User: I want to learn what makes an antibody Fv (VH plus VL) better against a helix-turn-helix domain-containing protein from Actinomycetes.
Target sequence: MTRSNARRVVIGSMTIEDVMADLGIARSTFYEWRAKNRAPRCRRLPNGKIRVRIADYESWLDSLSEEAA
Starting design, VH and VL: VH: QVQLVQSGAEVKKPGASVKVSCKASGYFIISHDMSWVRQAPGQGIEWMGWIRPTNGKTNYAQKVQGRVTMTTDRSTSTAYMDLRSLRSDDTAVYYCARPPNLRLIDLGVPNSNDVWGQGTTVTVSS VL: DVVMTQSPLSLPVTLGQPASISCRSSQSLLDSDGNNYLNWFQQRPGQSPRRLIYKASNRLSGVPDRFSGSGSGTDFTLKISRVEAEDVGFYYCMQTLQSPYTFGGGTKVEIK

Backbone model:
Amino acid sequence: MTRSNARRVVIGSMTIEDVMADLGIARSTFYEWRAKNRAPRCRRLPNGKIRVRIADYESWLDSLSEEAA
Amino acid sequence: QVQLVQSGAEVKKPGASVKVSCKASGYFIISHDMSWVRQAPGQGIEWMGWIRPTNGKTNYAQKVQGRVTMTTDRSTSTAYMDLRSLRSDDTAVYYCARPPNLRLIDLGVPNSNDVWGQGTTVTVSS
Amino acid sequence: DVVMTQSPLSLPVTLGQPASISCRSSQSLLDSDGNNYLNWFQQRPGQSPRRLIYKASNRLSGVPDRFSGSGSGTDFTLKISRVEAEDVGFYYCMQTLQSPYTFGGGTKVEIK
Repeated sequence: MTRSNARRVVIGSMTIEDVMADLGIARSTFYEWRAKNRAPRCRRLPNGKIRVRIADYESWLDSLSEEAA
Repeated sequence: QVQLVQSGAEVKKPGASVKVSCKASGYFIISHDMSWVRQAPGQGIEWMGWIRPTNGKTNYAQKVQGRVTMTTDRSTSTAYMDLRSLRSDDTAVYYCARPPNLRLIDLGVPNSNDVWGQGTTVTVSS
Repeated sequence: DVVMTQSPLSLPVTLGQPASISCRSSQSLLDSDGNNYLNWFQQRPGQSPRRLIYKASNRLSGVPDRFSGSGSGTDFTLKISRVEAEDVGFYYCMQTLQSPYTFGGGTKVEIK
């Protein structure tokens, strides 16, 4: 239950679809960010699929942090 | 749908502690800060603090500094607020809230609205 | 602490008519980035609060366009252009320029 509800955020890597779903963004938005070097760090697998390590997603989120309420 | 569901009502004596839980669903809990506020009966809203789940950084209101601990558990998608050394003036409804991420809004991520838990009534009486 | 003062405390309104709520801060909320760190919240009877406005004048998604915020520095206003029945409840301003973040005392909007 807990691991499936956490959507692999705790223990692994994310697909681009996982990132898109979490942020509520379109695929074109993610690739635009990537082209402008504004996306979370990605790895390209030999089959062409893109993955985002959880630690890199967390670092990217931290770079966007501001004091909010 | 993004949702925050809080633990049930608590009745405590002065000097005790309370730990309120706030379970997040519909998003990765690490993607947004979590704020905690409270509202005493018939009164306005008081900000208590926030936690950043990515690194555990917190910012507490000075009035509760030293008595409050805010944490998250990523594996259960749950945030916690632990308030110690309770006093009668801690009687309130406690809310968790996911504030909007304004930097994501600036990047064109639409609809990063705040989401609120349903509230948890904590009554402190002798 | 930054003190937030709202007026009026109670605002009886007629359906379909405009309403205006004032919020004043004890210090300027205008930051060096040109933004005013002032938010407006609505709390309907028996419900959790929800944010309507951030940075003085920006509506969050899903907030009806009859709500608008204005002002700068120390004086801010929330306006409802045509009050509807579902607008009954309490409205709070909140500053997020400096910790501790502080709310105004609230304004009760009710239909007369």
Which part of the target is the site?

Model: Mostly helical residues: Val9, Asp22, Leu23, Thr29, Trp33, Ile54, Tyr57, Glu58, Trp60, Leu61, Asp62 and Leu64. Loop residues complete it: Met14, Gly24, Ile25, Arg38, Ser65, Glu66, Glu67, Ala68 and Ala69. So it mixes greasy surface with acidic groups. Numbering is sequential along each chain. Structures and outcomes here are all computed by a structural model; they are likely, but nobody has verified them. The model can't place the starting design reliably, so its contacts are unknown.

User: Start with VL Tyr101→Arg, in CDR-L3. Does it favour binding or disfavour it?

Model: Neither, it seems: predicted binding is about the same, and the template stays as it is. Arg101 rests on the target's Ala68. Perhaps that small, uncharged residue offers little to a charged side chain, but there is no reliable earlier contact to compare.

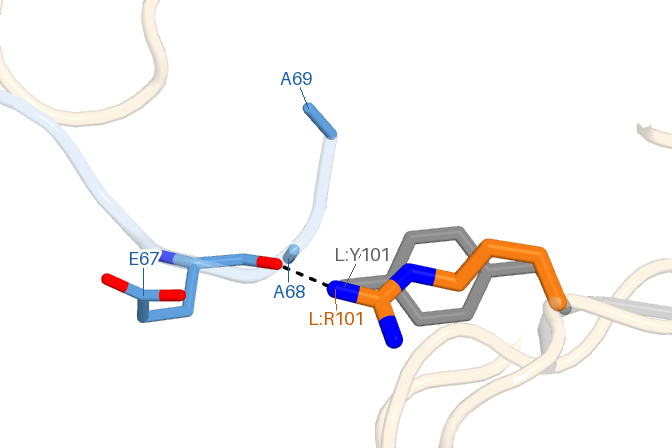
VL Tyr101→Arg, with the old side chain in gray, the new one in orange and target residues Glu67, Ala68 and Ala69 in blue. Only one of the repeated predictions is pictured each time, with dashes for its possible hydrogen bonds; the text follows the consensus of the predictions, so the two can differ.

User: I'm tempted to drop VH Ile30→Lys, in CDR-H1, from the panel. Would that mean missing a better binder?

Model: No, it is predicted to bind about the same, so the template is unchanged. The replacement swaps a greasy side chain for a positively charged one, but neither is placed reliably, so contacts can't explain the result.

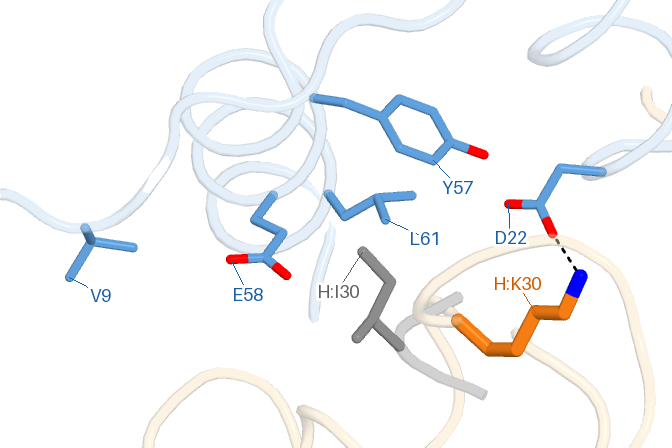
VH Ile30→Lys, shown with target residues Val9, Asp22, Tyr57, Glu58 and Leu61.

User: I'd like to know whether the paired CDR-H3 replacements VH Leu102→Asn and Leu107→Thr tend to improve or spoil binding to the target.

Model: They tend to spoil it, by prediction, and the template stays. Both exchange a greasy side chain for a more polar one, which may suit the site's apolar parts less well. No contacts are resolved before or after, and the pair doesn't show which replacement matters.

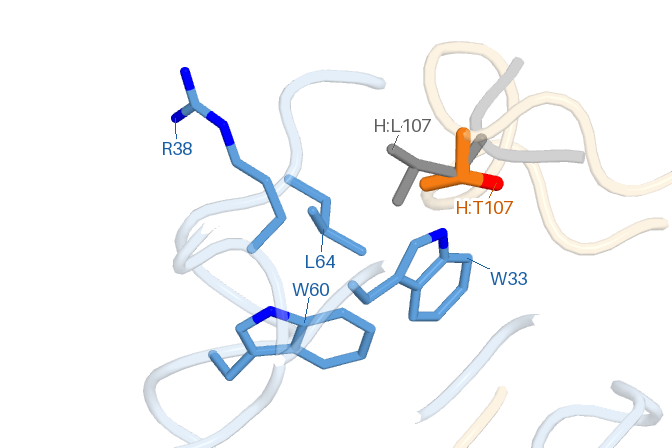
VH Leu107→Thr, shown with target residues Trp33, Arg38, Trp60 and Leu64.

User: Do VH Gly26→Pro, in CDR-H1, and VH Arg103→Lys, in CDR-H3, strengthen how the binder holds onto the target?

Model: No, predicted binding stays roughly where it was, and neither is carried forward. Pro26 only grazes the target's Asn5. Lys103 lies against Leu64 and Glu66; it keeps arginine's positive charge, which may be why little changes.

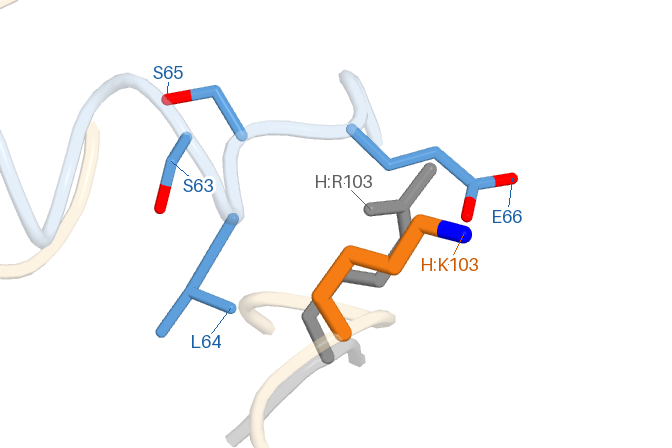
VH Arg103→Lys, shown with target residues Ser63, Leu64, Ser65 and Glu66.

User: Predict the outcome of VH Ile30→Val, in CDR-H1, with VH Val109→Ile, in CDR-H3, on complex formation.

Model: Complex formation is predicted to be disfavoured, so the template stays. Both replacements keep a greasy side chain and change only its size. With neither position placed reliably, the contacts don't say why this variant declines or which half is responsible.

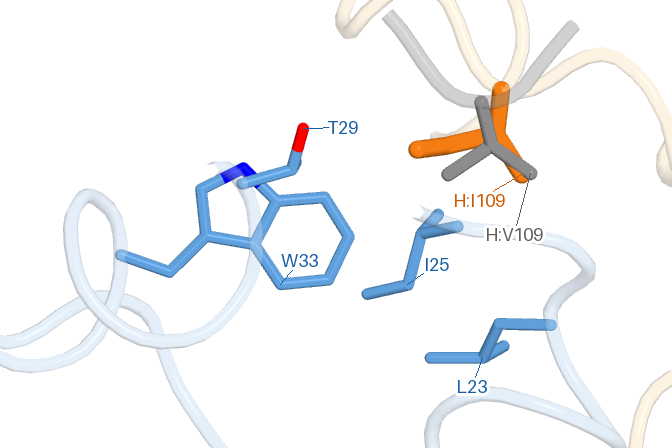
VH Val109→Ile, shown with target residues Leu23, Ile25, Thr29 and Trp33.

User: Hypothetically, would VH Ile30→Leu alone make this binder worse at binding the target or better?

Model: Better, by prediction, and Leu30 joins the template. Its side chain now lies against the target's Tyr57, and its backbone hydrogen-bonds to Asp22. A greasy side chain suits an aromatic ring, though that can't be the whole story, since isoleucine is greasy too.

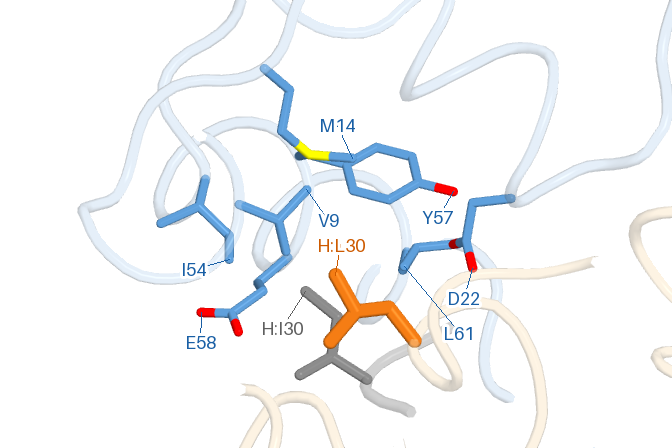
VH Ile30→Leu, shown with target residues Val9, Met14, Asp22, Ile54, Tyr57, Glu58 and Leu61.

User: From that template, does VH Arg52→Lys, in CDR-H2, together with VH Arg103→Met favour binding or disfavour it?

Model: It is predicted to disfavour it, and both arginines stay. In the template, Arg103 lies against Leu64 and forms a salt bridge with Glu66; Arg52 only brushes Asp62, Ser65 and Glu67. Methionine has no charge to offer Glu66, a plausible cause, but Lys52 came along and neither new residue is placed reliably.

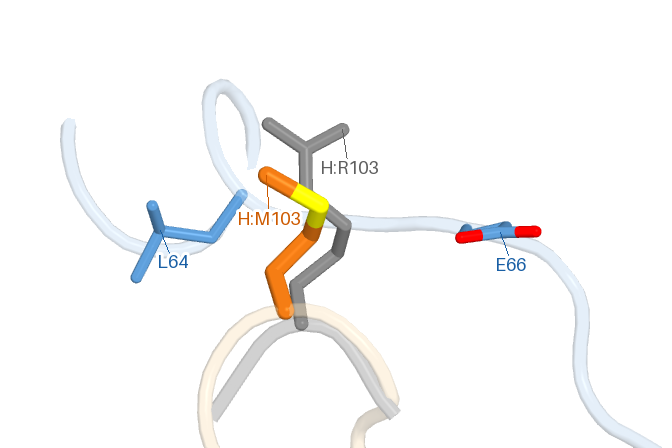
VH Arg103→Met, shown with target residues Leu64 and Glu66.

User: I'm tempted to drop the variant joining VH Ser31→Asn, in CDR-H1, and VL Thr96→Leu, in CDR-L3. Would that mean missing a better binder?

Model: No, drop it; binding is predicted to decline, and the template stands. Ser31 contacts Asp22 closely, with hydrogen bonds from its backbone and from its side chain to Asp22's backbone. Thr96 rests on Ala69. Neither replacement is placed reliably. Asparagine is still polar, so lost polarity at 31 is an unlikely reason.

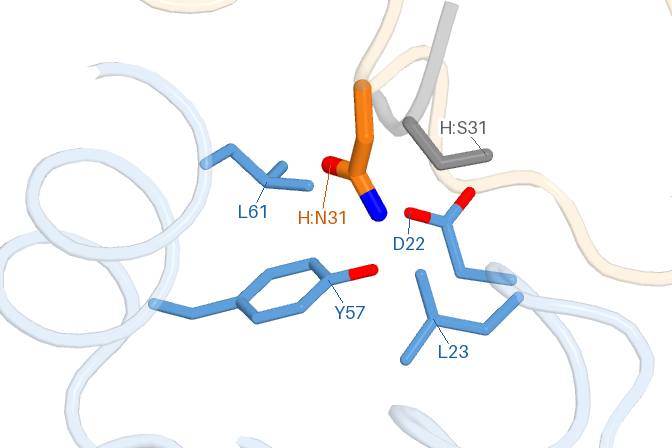
VH Ser31→Asn, laid onto the earlier design's pose, with target residues Asp22, Leu23, Tyr57 and Leu61.

User: Would VH Ile29→Lys with VH Ser31→Asn, both in CDR-H1, tend to improve or spoil binding?

Model: It tends to spoil it, the model predicts, so Ile29 and Ser31 remain. Ile29's backbone hydrogen-bonds to Asp22, beside the Ser31 contacts already described. Neither new residue is placed reliably. A lysine near an aspartate might sound helpful, but charge alone evidently doesn't rescue this pair.

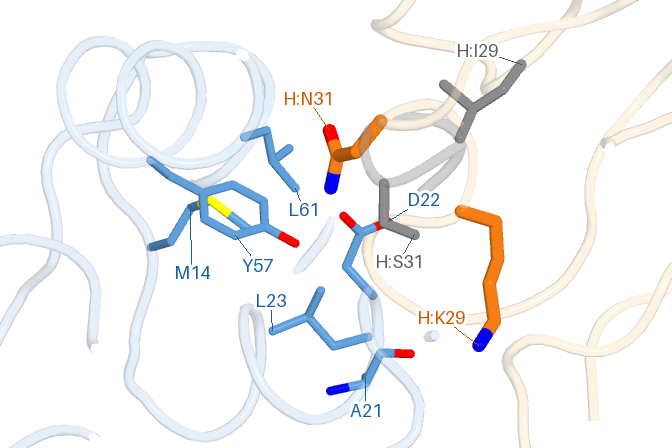
VH Ser31→Asn and Ile29→Lys, laid onto the earlier design's pose, with target residues Met14, Ala21, Asp22, Leu23, Tyr57 and Leu61.

User: Does combining VH Phe28→Leu, in CDR-H1, with VL Tyr37→Arg, in CDR-L1, strengthen how the binder holds onto the target?

Model: Yes, it is predicted to strengthen binding, and both enter the template. Leu28 keeps phenylalanine's contacts: it lies against Asp18 and Asp22, with a backbone hydrogen bond to Asp22. Tyr37 had no steady contact, whereas Arg37 forms a salt bridge with Glu66 and its side chain hydrogen-bonds to Glu67's backbone. That charge pairing may help, though the two replacements weren't separated.

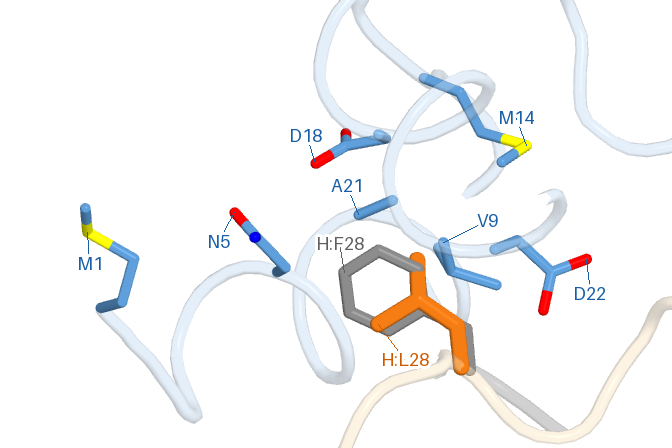
VH Phe28→Leu, shown with target residues Met1, Asn5, Val9, Met14, Asp18, Ala21 and Asp22.

User: Predict the outcome of returning VH residue 30 to isoleucine, Leu30→Ile, alongside VH His32→Tyr, also in CDR-H1.

Model: Complex formation is predicted to be favoured, and both are carried forward. Residue 30 gives up Tyr57 and its backbone bond to Asp22, and rests on Ile54 and Glu58 instead. Residue 32 has no steady contact either way. Nearby, Leu28 reaches Met14 and Leu104 reaches Trp60, while Leu28 leaves Asp18. The added greasy contacts may contribute, but the pair hides whose effect this is.

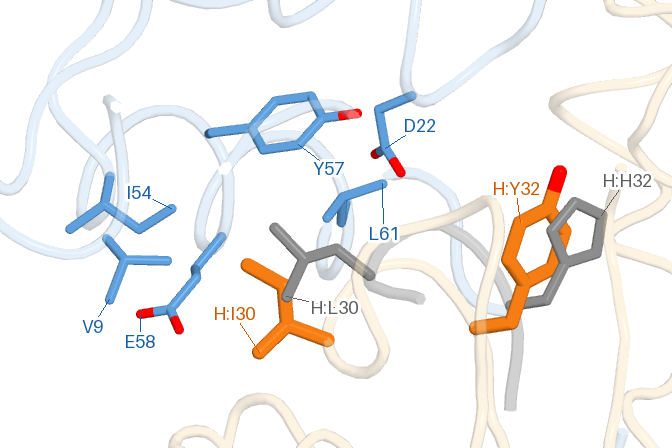
VH Leu30→Ile and His32→Tyr, shown with target residues Val9, Asp22, Ile54, Tyr57, Glu58 and Leu61.

User: Hypothetically, would VH Leu102→Asp, in CDR-H3, plus VL Arg37→Phe make this binder worse at binding the target or better?

Model: Worse, by prediction; the template keeps Leu102 and Arg37. Leu102 lies against Glu66, where Asp102 brings a second negative charge. Arg37's salt bridge with Glu66 also goes, as Phe37 barely reaches it. Both changes plausibly hurt beside an acid, but their shares can't be divided.

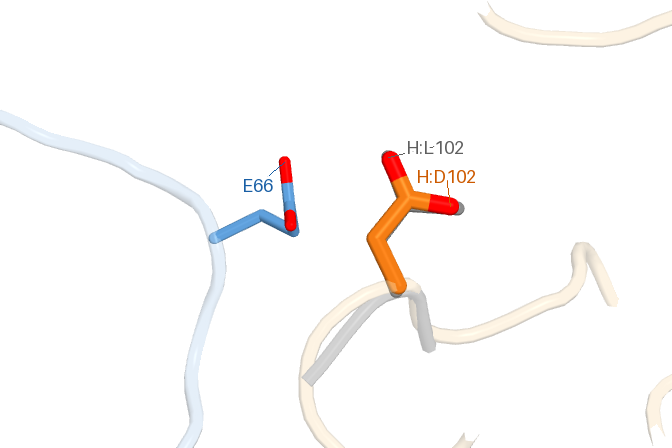
VH Leu102→Asp, shown with target residue Glu66.

User: Does VH Ser31→Thr, with VL Lys55→Arg in CDR-L2, favour binding or disfavour it?

Model: It is predicted to favour it, and both join the template. Thr31 keeps serine's side-chain hydrogen bond to Asp22 and also lies against Asp22 and Leu61. Its extra methyl group may help there. On VL, Lys55's salt bridge with Glu66 disappears, and Arg55 makes no steady contact. The gain therefore isn't explained at 55, nor proven to come from 31.

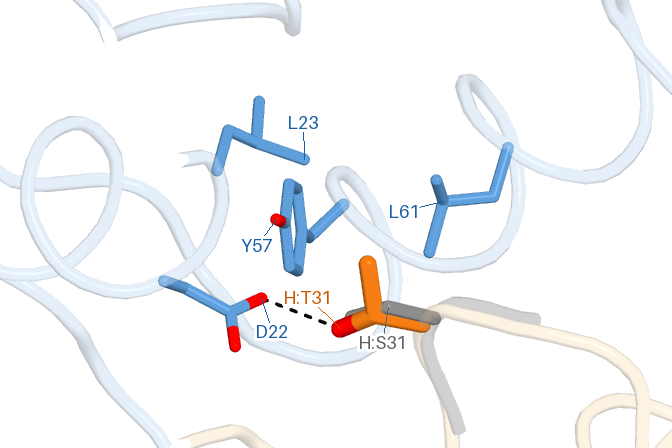
VH Ser31→Thr, shown with target residues Asp22, Leu23, Tyr57 and Leu61.

User: I'm tempted to drop VH Trp50→Val, in CDR-H2, with VL Tyr101→Arg. Would that mean missing a better binder?

Model: No, it is predicted to bind about the same, and the template is unchanged. Trp50 rests on Ala68; Val50 only skims Ala68 and Ala69. Tyr101 hydrogen-bonds to Glu67 and to Ala68's backbone and touches Ala69, while Arg101 keeps just Ala68. Contacts thin out without a predicted penalty, so they don't explain the result.

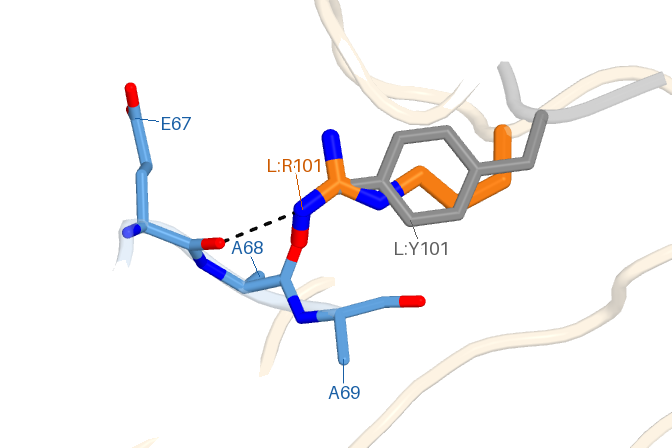
VL Tyr101→Arg in the variant with VH Trp50→Val, shown with target residues Glu67, Ala68 and Ala69.

User: And VL Asp31→Ser, in CDR-L1, with VL Tyr101→Arg: does that tend to improve or spoil binding?

Model: It seems to do neither, by prediction, and the template remains. Residue 31 has no steady contact before or after. Arg101 keeps the side-chain hydrogen bond to Ala68's backbone but loses the bond to Glu67. Again, the lost contacts don't account for an unchanged prediction.

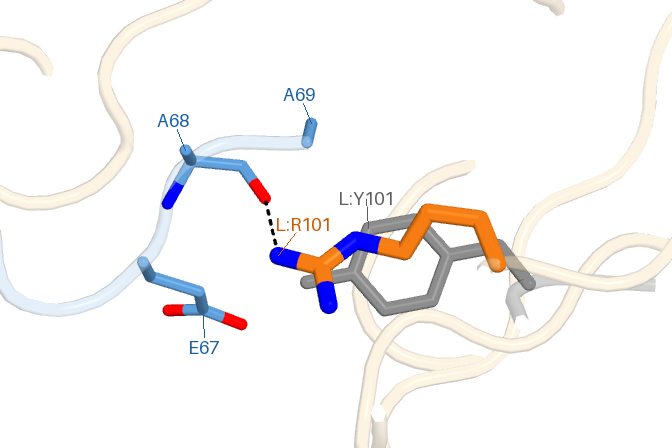
VL Tyr101→Arg in the variant with VL Asp31→Ser, shown with target residues Glu67, Ala68 and Ala69.

User: Does VH Gly26→Met, in CDR-H1, with VH Arg103→Tyr, in CDR-H3, strengthen how the binder holds onto the target?

Model: No, binding is predicted to get much weaker, and the template stays. Tyr103 still lies against Leu64 and Glu66, but the salt bridge with Glu66 is gone, since tyrosine lacks arginine's positive charge. That may be a large part of the loss. Residue 26 touches nothing steadily in either version, yet its share isn't isolated.

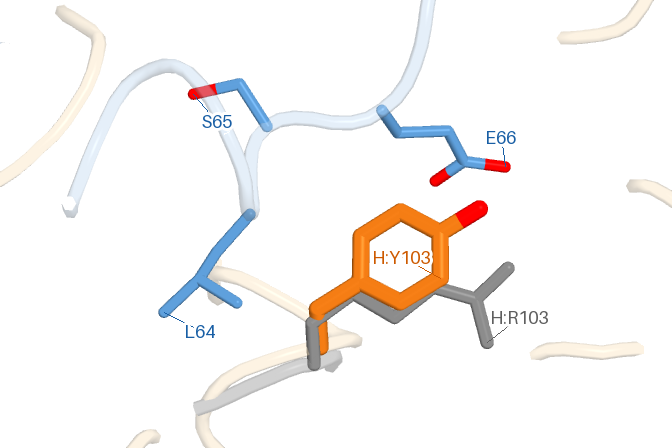
VH Arg103→Tyr, shown with target residues Leu64, Ser65 and Glu66.

User: Which design is the overall best, then?

Model: The template set by the Ser31→Thr and Lys55→Arg variant. It differs from the start by VH Phe28→Leu, Ser31→Thr and His32→Tyr, and VL Tyr37→Arg and Lys55→Arg; VH residue 30 is isoleucine again. Its predicted binding is far better than the start's, and its interface is now placed with confidence.
Best design, VH and VL: VH: QVQLVQSGAEVKKPGASVKVSCKASGYLIITYDMSWVRQAPGQGIEWMGWIRPTNGKTNYAQKVQGRVTMTTDRSTSTAYMDLRSLRSDDTAVYYCARPPNLRLIDLGVPNSNDVWGQGTTVTVSS VL: DVVMTQSPLSLPVTLGQPASISCRSSQSLLDSDGNNRLNWFQQRPGQSPRRLIYRASNRLSGVPDRFSGSGSGTDFTLKISRVEAEDVGFYYCMQTLQSPYTFGGGTKVEIK

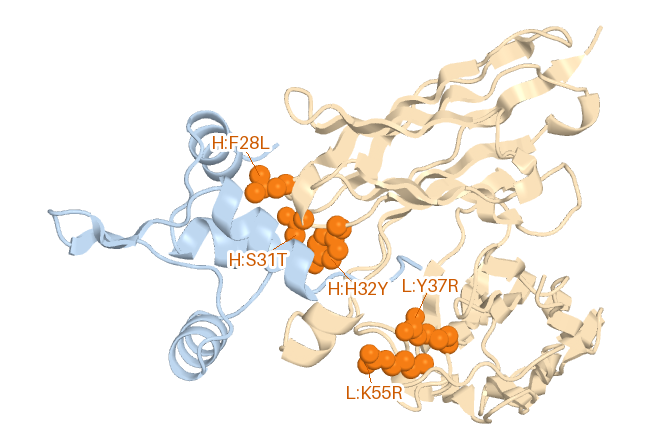
The whole final complex, with the target in pale blue, the binder in pale orange and the side chains that differ from the start as orange spheres.

User: What does this target want from a binder?

Model: The predictions favour positive charge facing Glu66: VH Arg103 and VL Arg37 both form salt bridges there. Lysine at 103 looks tolerable from the start, while the variants with methionine or tyrosine decline. VH Arg74 similarly pairs with Glu58.

They also favour greasy CDR-H3 side chains: Leu104 against Trp60 and Leu64, Leu107 against Trp33 and Leu64, and Val109 against Leu23, Ile25 and Trp33. In CDR-H1, a small hydroxyl residue at 31 suits Asp22, and Leu28 reaches Met14 and Asp22. Residue 30 depends on context: leucine helps first, then isoleucine does beside Tyr32.

VH Trp50 and VL Tyr101 touch the Ala68 end, but look replaceable. What the predictions advise avoiding is an acid at VH 102 near Glu66, loss of charge at VH 103 or VL 37, and asparagine at VH 31. Each of those warnings comes from paired replacements, so each remains a likely lesson, not an isolated one.